# Shaping a nanobody interface against a bacterial deaminase

The target is 2-iminobutanoate/2-iminopropanoate deaminase from *Buchnera aphidicola*.

Target sequence: MKNIKSSNKEIKIYGPYAPYIKSGNLLYISGQIPIDNKNKFIPKNISEQTCLSLKNIKNILNINNLCMKHIIKTTIFTTKLEQLKEINLSYSNFFKKYTNLYPTRSCVGVLNLPKNVLIEIEVIASYK

Starting nanobody, numbered sequentially along the chain: EVQLVESGGGLVQAGGSLRLSCVASGIIMSNNALAWYRQPPGNERDWVATIFGDNPSYADSVKGRFTVSRDNAKNTLYLQMNSLEPEDTATYYCWDIDEAIWGQGTLVTVSS

Predicted complex (target, then binder):
Amino acid sequence: MKNIKSSNKEIKIYGPYAPYIKSGNLLYISGQIPIDNKNKFIPKNISEQTCLSLKNIKNILNINNLCMKHIIKTTIFTTKLEQLKEINLSYSNFFKKYTNLYPTRSCVGVLNLPKNVLIEIEVIASYK
Amino acid sequence: EVQLVESGGGLVQAGGSLRLSCVASGIIMSNNALAWYRQPPGNERDWVATIFGDNPSYADSVKGRFTVSRDNAKNTLYLQMNSLEPEDTATYYCWDIDEAIWGQGTLVTVSS
Repeated sequence: MKNIKSSNKEIKIYGPYAPYIKSGNLLYISGQIPIDNKNKFIPKNISEQTCLSLKNIKNILNINNLCMKHIIKTTIFTTKLEQLKEINLSYSNFFKKYTNLYPTRSCVGVLNLPKNVLIEIEVIASYK
Repeated sequence: EVQLVESGGGLVQAGGSLRLSCVASGIIMSNNALAWYRQPPGNERDWVATIFGDNPSYADSVKGRFTVSRDNAKNTLYLQMNSLEPEDTATYYCWDIDEAIWGQGTLVTVSS
């Protein structure tokens, strides 16, 4: 039997999607754009955007009693595939703090992303 | 309480040097992505430099003049600013990107 759980009741939902759903042993996290919600700030360079998107993912994992080491799949959407070296450096520096075993990953180029950001990252994490 | 505190700003003549410090309390900044931003009077915050692990990067306007570094033992981020120019006049802010925390800023004024 599949257990589907929408966002935490303490979090208002403004759009037609949940920020995360737990189903069985998996946590599905909606794509995170690199916004500092408190200050409504979006950094311009892709290295900082990568770090901040991962920070936003970490916050959601922590709410669900998980951490970066529990991520089993990341999917990276970027308008700047030619800057993959910068993405990889920022990504690896963030992950190294929490695990020495990277999750599986896809990275794809797209035409546009919300709020004209350069990167958006979604993840699947596991409680096991 | 978690906070970042910048210091080292002041008045300096063009061509001079300053070193800014950003000290964290309540968090450990080691291995975090850390940045310096600056806000010139009447303008938006502009990116200056970021350090990811041991890998610094710089805005074109400061390359070769500014150096970002960290001392993990002192929980401190530095910005060494050399060959200062009047357009470097701004309030300088420290940003811990991993924790999404900004400092209060330190004013740098470069006179001609």

Every structure and binding outcome described here is computed rather than measured.

## The binder's loops and the target's helices

The first design puts aspartate in place of Asn32 and methionine in place of Ala33 in CDR1, and valine in place of Ile97 in CDR3. The mutant looks like an improvement in predicted binding. Asp32 turns a hydrogen bond with the target's Lys97 into a salt bridge. Met33 reaches the target's Ser47, Glu48 and Cys51, where alanine only grazed the cysteine. Val97 keeps the target's Glu48 and Cys51 but gives up Leu52. Charge pairing and fuller packing may both contribute. All three changes carry forward in the incumbent, the best design so far.

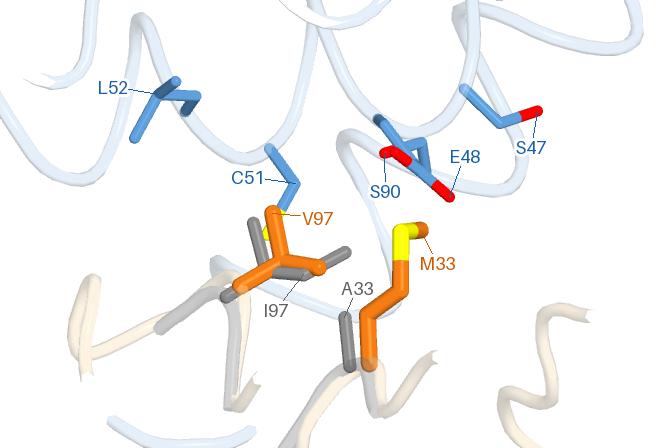
Valine in place of Ile97 and methionine in place of Ala33 near the target's Ser47, Glu48 and Cys51, with old side chains gray, new ones orange and target residues blue. Each close-up shows one of several predicted models, with close polar atoms joined by dashes; the text counts only contacts that most of the models share.

Binding is next evaluated for glutamine in place of Asp32, tyrosine in place of Phe52 in CDR2, and arginine in place of Asp98 in CDR3, which together badly hurt predicted binding. No reliable complex emerges. Both aspartates paired with the target's Lys97, so removing them and adding a positive charge is a plausible cause, though the tyrosine cannot be cleared.

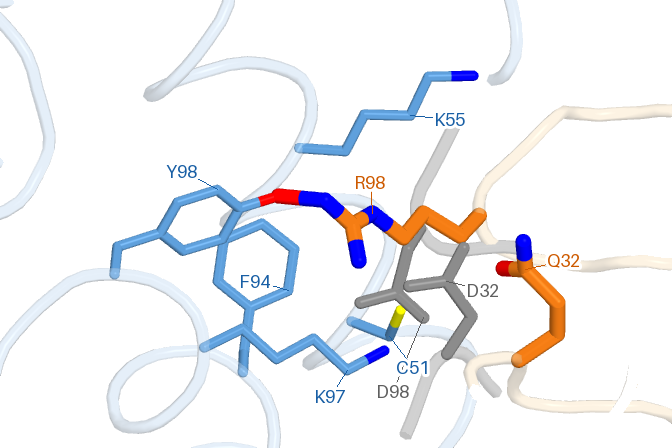
Arginine in place of Asp98 and glutamine in place of Asp32, with the target's Lys55, Phe94 and Lys97.

Introducing tyrosine in place of Asp32, serine in place of Thr50 and serine in place of Phe52 lowers the binder's predicted affinity. Ser50 preserves the CDR2 hydrogen bond to the target's Glu48. Tyr32, however, merely rests against the target's Lys97, and Ser52 trades packing against the target's Leu89 and Asn93 for a hydrogen bond to Asn93. The lost salt bridge or the lost nonpolar surface could be responsible.

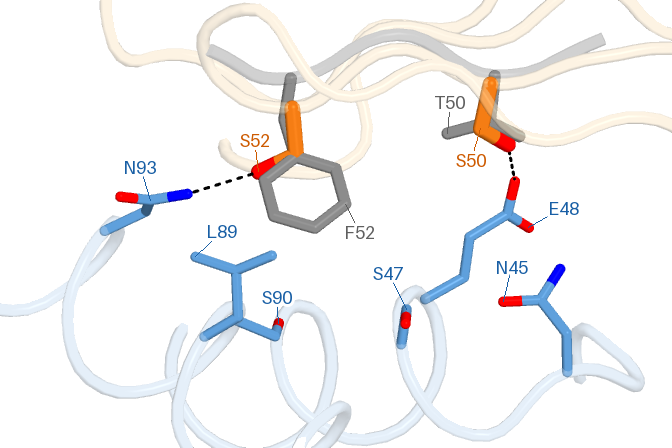
Serine in place of both Phe52 and Thr50, with the target's Glu48, Leu89 and Asn93.

Serine in place of Asn31 (CDR1), histidine in place of Phe52 and glutamate in place of Ala100 (CDR3) read as a probable large loss in computed affinity. Glu100 forms a salt bridge with the target's Lys55, which alanine simply touched, but also approaches the target's like-charged Asp36. His52 shifts from the target's Leu89 to Ser90, and the target's Lys97 loses both the binder's residue 31 and its salt bridge with Asp32. The new ion pair apparently cannot repay these costs.

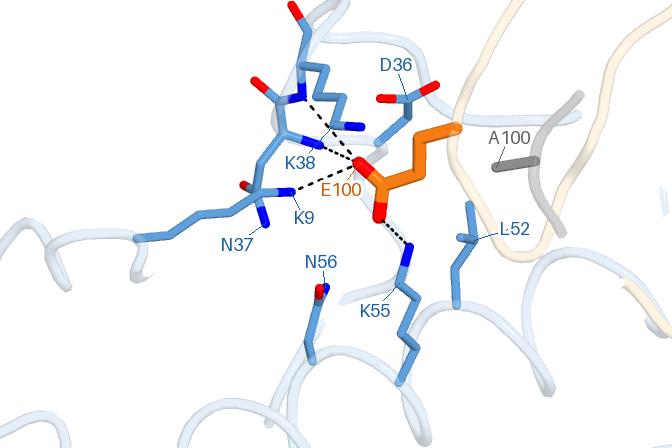
Glutamate in place of Ala100, with the target's Asp36, Leu52 and Lys55.

The next design tries threonine in place of Asn31, arginine in place of Trp95 and serine in place of Ala100; modelled binding drops sharply. The binder finds no dependable placement. Its Trp95, at the base of CDR3, covered the target's Phe41, Pro43 and Leu52, a nonpolar patch that arginine would be expected to suit poorly. The other changes may share the blame.

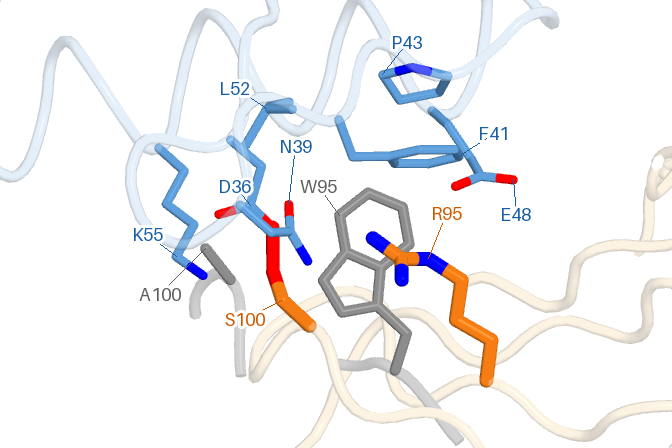
Arginine in place of Trp95 and serine in place of Ala100, with the target's Phe41, Pro43, Leu52 and Lys55.

With threonine in place of Asn31 as the only change, predicted binding weakens greatly. Asparagine lay against the target's Lys97, whereas threonine makes no lasting contact. The binder's Asp32 also loses its salt bridge, and Asp98 leaves the target's Phe94. Perhaps the branched side chain unsettles CDR1. This change alone could account for the preceding result, which therefore says little about Trp95.

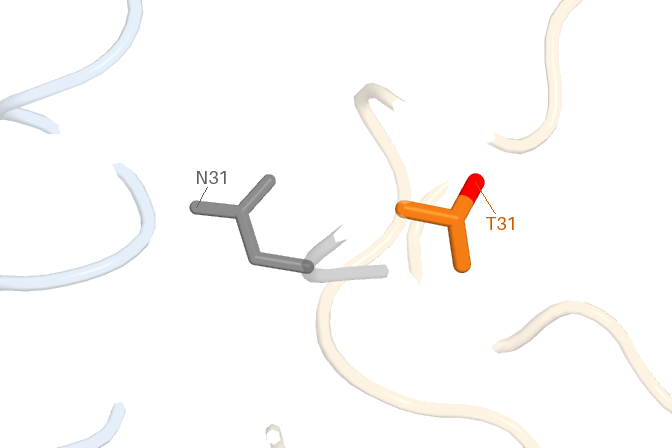
Threonine in place of Asn31, with the old binder overlaid on the new pose and no target residue near enough to draw.

## CDR2 and the surface around the target's Leu89

Valine in place of Phe52 looks like a step forward in predicted affinity. Valine touches the same target residues as the ring did, Leu89 and Asn93. Meanwhile the binder's Met33, Asn55 and Trp95 gain contact with the target's Ser90, Leu89 and Glu48, respectively. A compact nonpolar side chain may let its neighbours settle closer. This design becomes the incumbent.

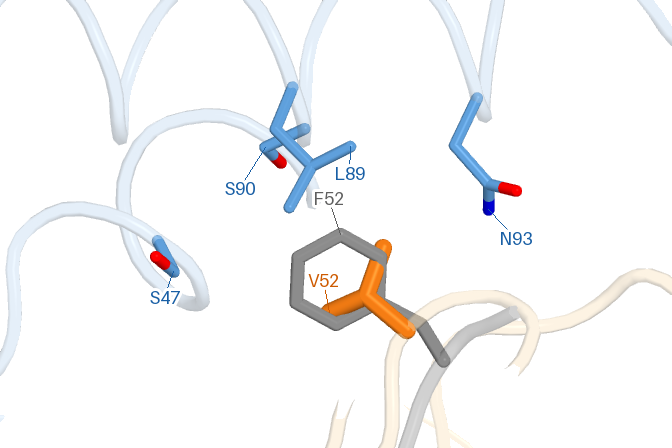
Valine in place of Phe52, with the target's Leu89, Ser90 and Asn93.

Glutamine in place of Asn31, glutamine in place of Val52 and glycine in place of Asn55, evaluated together, neither help nor hurt predicted binding. Gln31 still lies against the target's Lys97, although the backbone hydrogen bond to the target's Asn93 is gone. The binder's positions 52 and 55 both release the target's Leu89, while Gln52 hydrogen-bonds to its Ser90. A polar contact may thus offset lost packing. The incumbent stays.

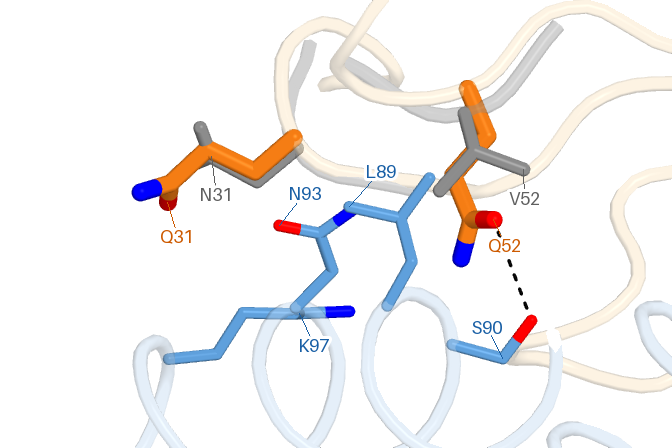
Glutamine in place of both Val52 and Asn31, with the target's Leu89, Ser90, Asn93 and Lys97.

## CDR3 and the target's Lys55

Introducing methionine in place of Leu34, threonine in place of Asp98 and threonine in place of Ala100 raises predicted affinity. Met34, in CDR1, stays out of contact, as leucine did. Thr98 surrenders the salt bridge to the target's Lys97, but the binder's Glu99 takes it over. Thr100 and the backbones of Thr98 and Glu99 now hydrogen-bond to the target's Lys55. This network probably explains the gain, though no single change can claim it. All three join the incumbent.

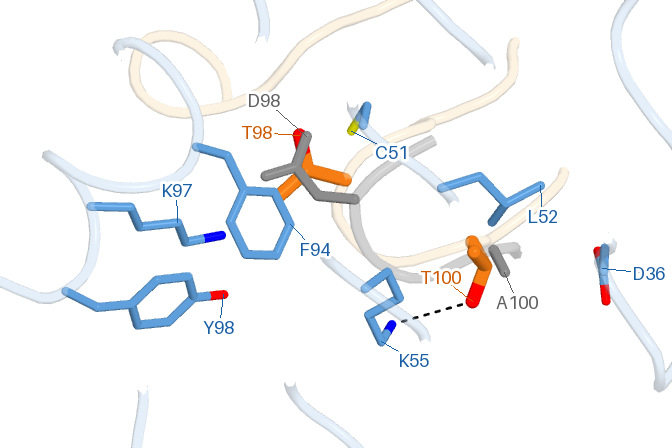
Threonine in place of both Asp98 and Ala100, with the target's Lys55, Phe94 and Lys97.

Isoleucine in place of Thr100 probably brings a loss in affinity, by the prediction. Isoleucine touches the target's Asp36, Leu52 and Lys55, but has no hydroxyl to offer the lysine. The backbone bonds from the binder's Thr98 and Glu99 to that lysine also vanish. Broader packing seems a poor exchange for the polar network.

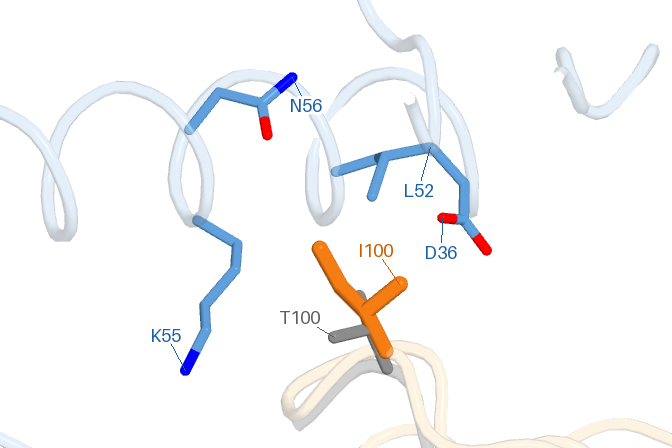
Isoleucine in place of Thr100, with the target's Asp36, Leu52 and Lys55.

Glutamine in place of Trp95, proline in place of Val97 and serine in place of Thr98 are tried next; modelled binding falls steeply. Gln95 abandons the target's Phe41 and Pro43, Pro97 loses its Cys51, and Ser98 leaves its Phe94 while gaining a hydrogen bond to its Lys97. Each change removes nonpolar contact, and the combined loss is a likely cause.

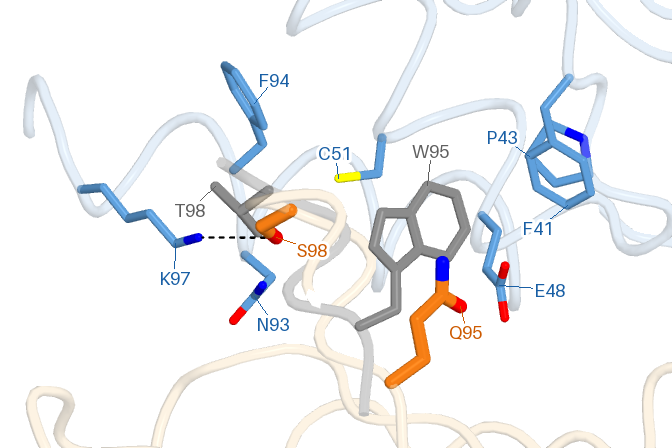
Serine in place of Thr98 and glutamine in place of Trp95, with the target's Phe41, Pro43, Phe94 and Lys97.

## Side chains facing the target's Glu48 and Lys97

With glutamate in place of Asp32, glutamine in place of Thr50 and leucine in place of Val97, predicted binding weakens severely. The complex is too uncertain for contacts to be read. All three side chains grow longer where shorter ones already reached the target's Lys97, Glu48 or Cys51, so crowding is possible but unproven.

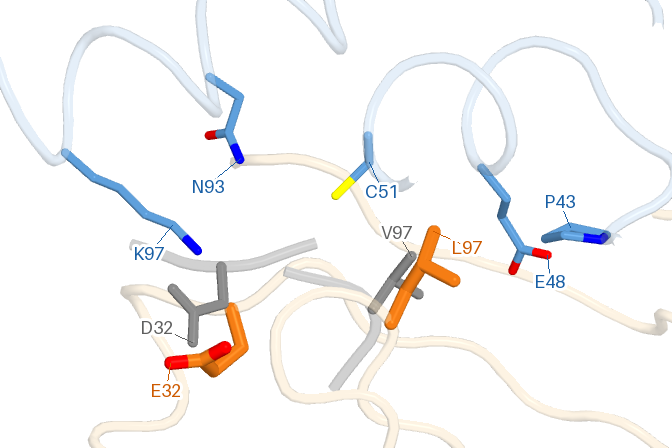
Leucine in place of Val97 and glutamate in place of Asp32, with the target's Glu48, Cys51 and Lys97.

A mutant with glutamate in place of Asp32, glutamate in place of Val52 and threonine in place of Gly53 looks like a large step backward in predicted binding. Despite keeping the charge, Glu32 fails to hold the target's Lys97, suggesting that reach matters too. Glu52 exchanges the target's Leu89 for hydrogen bonds to its Ser90 and Asn93, which Thr53, like glycine, only brushes. Because glutamine at binder position 52 was tolerated in another combination, polarity there is an insufficient explanation.

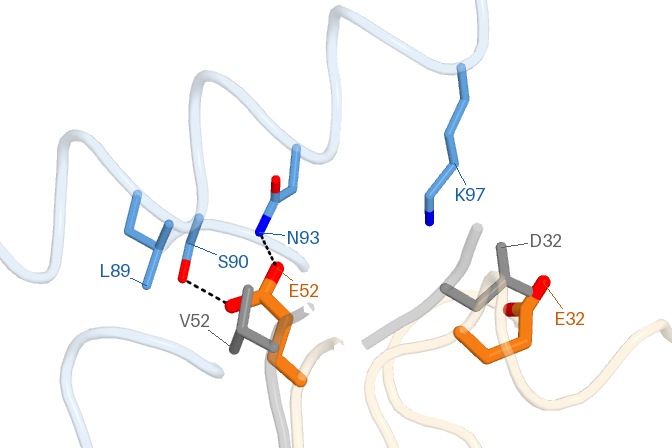
Glutamate in place of both Val52 and Asp32, with the target's Leu89, Ser90, Asn93 and Lys97.

Alanine in place of Val97, evaluated alone, greatly hurts predicted binding. Valine fitted against the target's Glu48 and Cys51, whereas alanine scarcely reaches the cysteine. The binder's Asn31 also slips off the target's Lys97. Removing two methyl groups probably leaves a gap that loosens the wider interface.

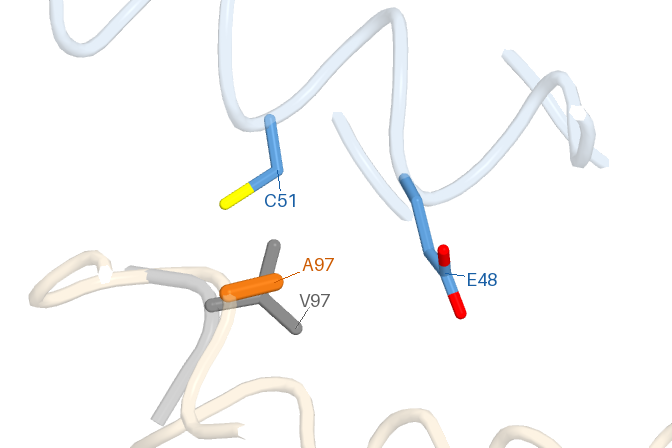
Alanine in place of Val97, with the target's Glu48 and Cys51.

Introducing histidine in place of Asn31, aspartate in place of Asn55 and tyrosine in place of Glu99 lowers computed affinity. His31 swaps contact with the target's Lys97 for a backbone bond to its Asn93, and Asp55 stays against its Leu89. Tyr99 rests on the target's Lys97 but cannot reproduce glutamate's salt bridges to that residue and the target's Lys55. The missing charge is a likely contributor.

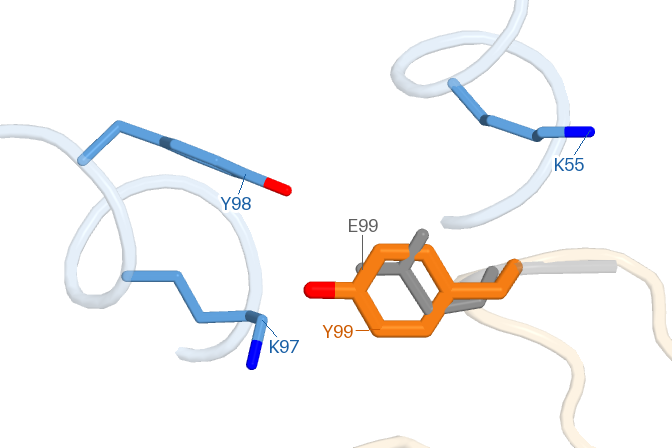
Tyrosine in place of Glu99, with the target's Lys55, Lys97 and Tyr98.

## The helical face and its edges

Glycine in place of Asn31, glycine in place of Val52 and tyrosine in place of Thr100 read as a probable heavy loss in predicted affinity. The glycines give up most of the packing against the target's Lys97, Leu89 and Asn93. Tyr100 spreads over the target's Asp36, Leu52 and Lys55 and bonds to its Asn56. As with isoleucine, however, the CDR3 hydrogen bonds to that lysine disappear, suggesting that bulk here displaces the loop.

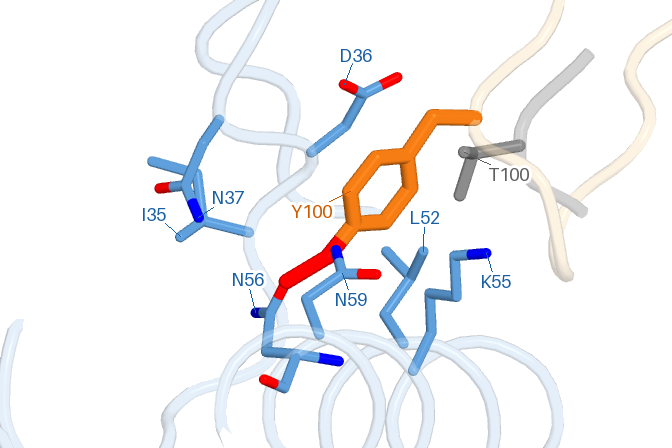
Tyrosine in place of Thr100, with the target's Asp36, Leu52, Lys55 and Asn56.

Leucine in place of Thr98 is tried alone; modelled binding drops. Leucine keeps the contacts with the target's Phe94 and Lys55 and adds its Cys51 and Lys97. Yet the binder's Glu99 loses its salt bridge to the target's Lys97 and its backbone bond to the target's Lys55. The larger side chain appears to gain contacts at its neighbour's expense.

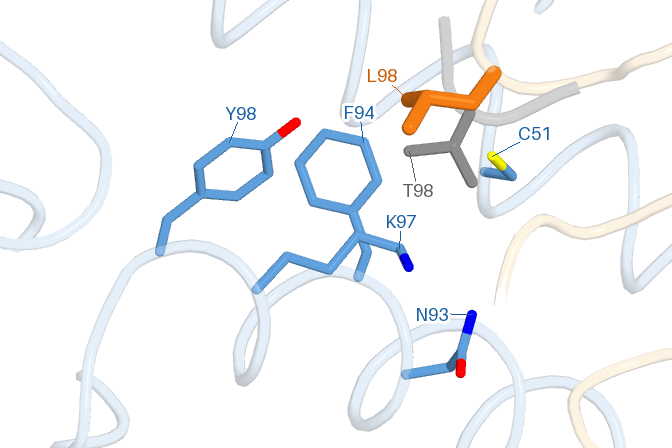
Leucine in place of Thr98, with the target's Cys51, Phe94 and Lys97.

With asparagine in place of Asp32, glycine in place of Ala35 and isoleucine in place of Thr50, predicted binding weakens. Asn32 reduces the salt bridge with the target's Lys97 to a hydrogen bond, and Gly35 loses a faint contact with the target's Glu48. Ile50 touches that glutamate but cannot hydrogen-bond to it. The bond from the binder's framework Trp47 goes too, although Trp95 supplies a new one. Poorer pairing of both target charges may explain the decline.

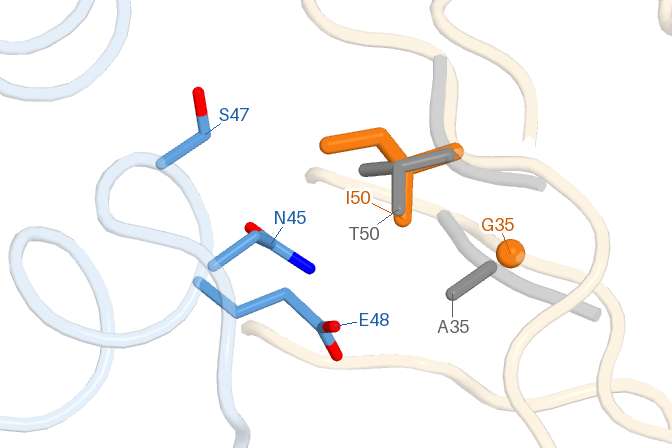
Isoleucine in place of Thr50 and glycine in place of Ala35, with the target's Asn45, Ser47 and Glu48.

A mutant with isoleucine in place of Thr50, proline in place of Val97 and alanine in place of Thr98 looks like a major setback in predicted binding. No trustworthy arrangement emerges. The changes remove a hydroxyl that bonded to the target's Glu48 and alter side chains that met its Cys51 and Phe94, while proline also constrains the CDR3 backbone. Their effects cannot be separated.

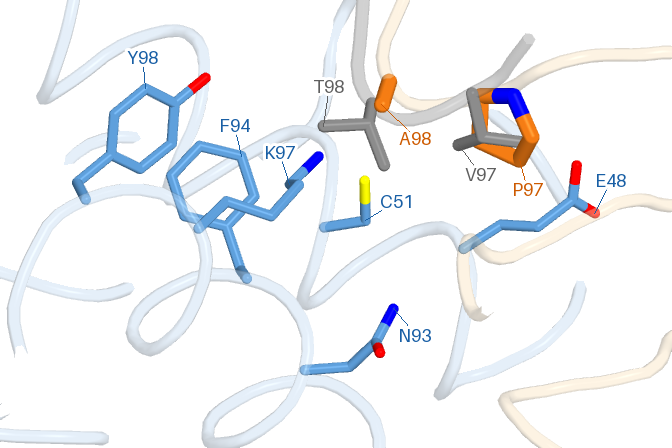
Alanine in place of Thr98 and proline in place of Val97, with the target's Glu48, Cys51 and Phe94.

## What the target asks of a binder

The best design carries Asp32, Met33, Met34, Val52, Val97, Thr98 and Thr100. Its interface is confidently modelled, and its predicted binding is far better than that of the starting nanobody.

Final sequence: EVQLVESGGGLVQAGGSLRLSCVASGIIMSNDMMAWYRQPPGNERDWVATIVGDNPSYADSVKGRFTVSRDNAKNTLYLQMNSLEPEDTATYYCWDVTETIWGQGTLVTVSS

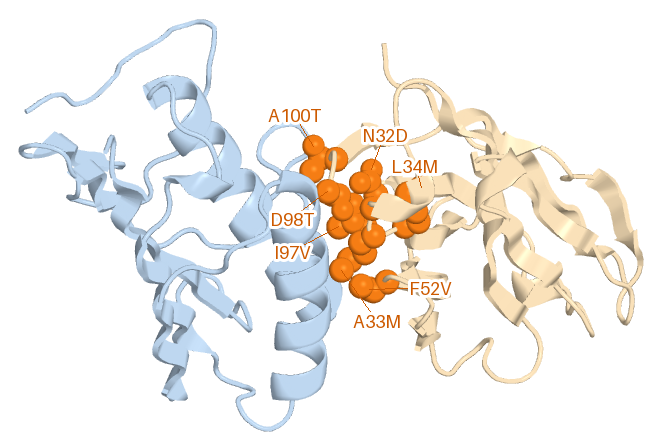
The final complex, with the target pale blue, the binder pale orange and side chains that differ from the start as orange spheres.

The predictions favor a binder that pairs the target's charges precisely. The target's Lys97 is met by the binder's Asp32 and Glu99, with Asn31 alongside. The target's Lys55 takes a salt bridge from Glu99 and hydrogen bonds from Thr100 and the CDR3 backbone. The target's Glu48 accepts hydrogen bonds from the binder's Thr50 and framework residues Tyr37 and Trp47.

Between these polar anchors, the predictions favor nonpolar side chains sized to fit. The binder's Met33 and Val97 meet the target's Glu48 and Cys51, Val52 meets its Leu89, and Trp95 and framework Trp102 cover its Phe41. The support for Met33 and Trp95 comes only from contacts and combined changes, and Trp102 is never varied.

Single changes give the firmest guidance: the predictions prefer valine to phenylalanine at binder position 52, and disfavor threonine at 31, alanine at 97, leucine at 98 and isoleucine at 100. Combined changes also caution against removing the acids at binder positions 32 and 99 or lengthening Asp32. On this surface, extra contacts tend to bring no predicted benefit when they cost the bonds to the target's two lysines.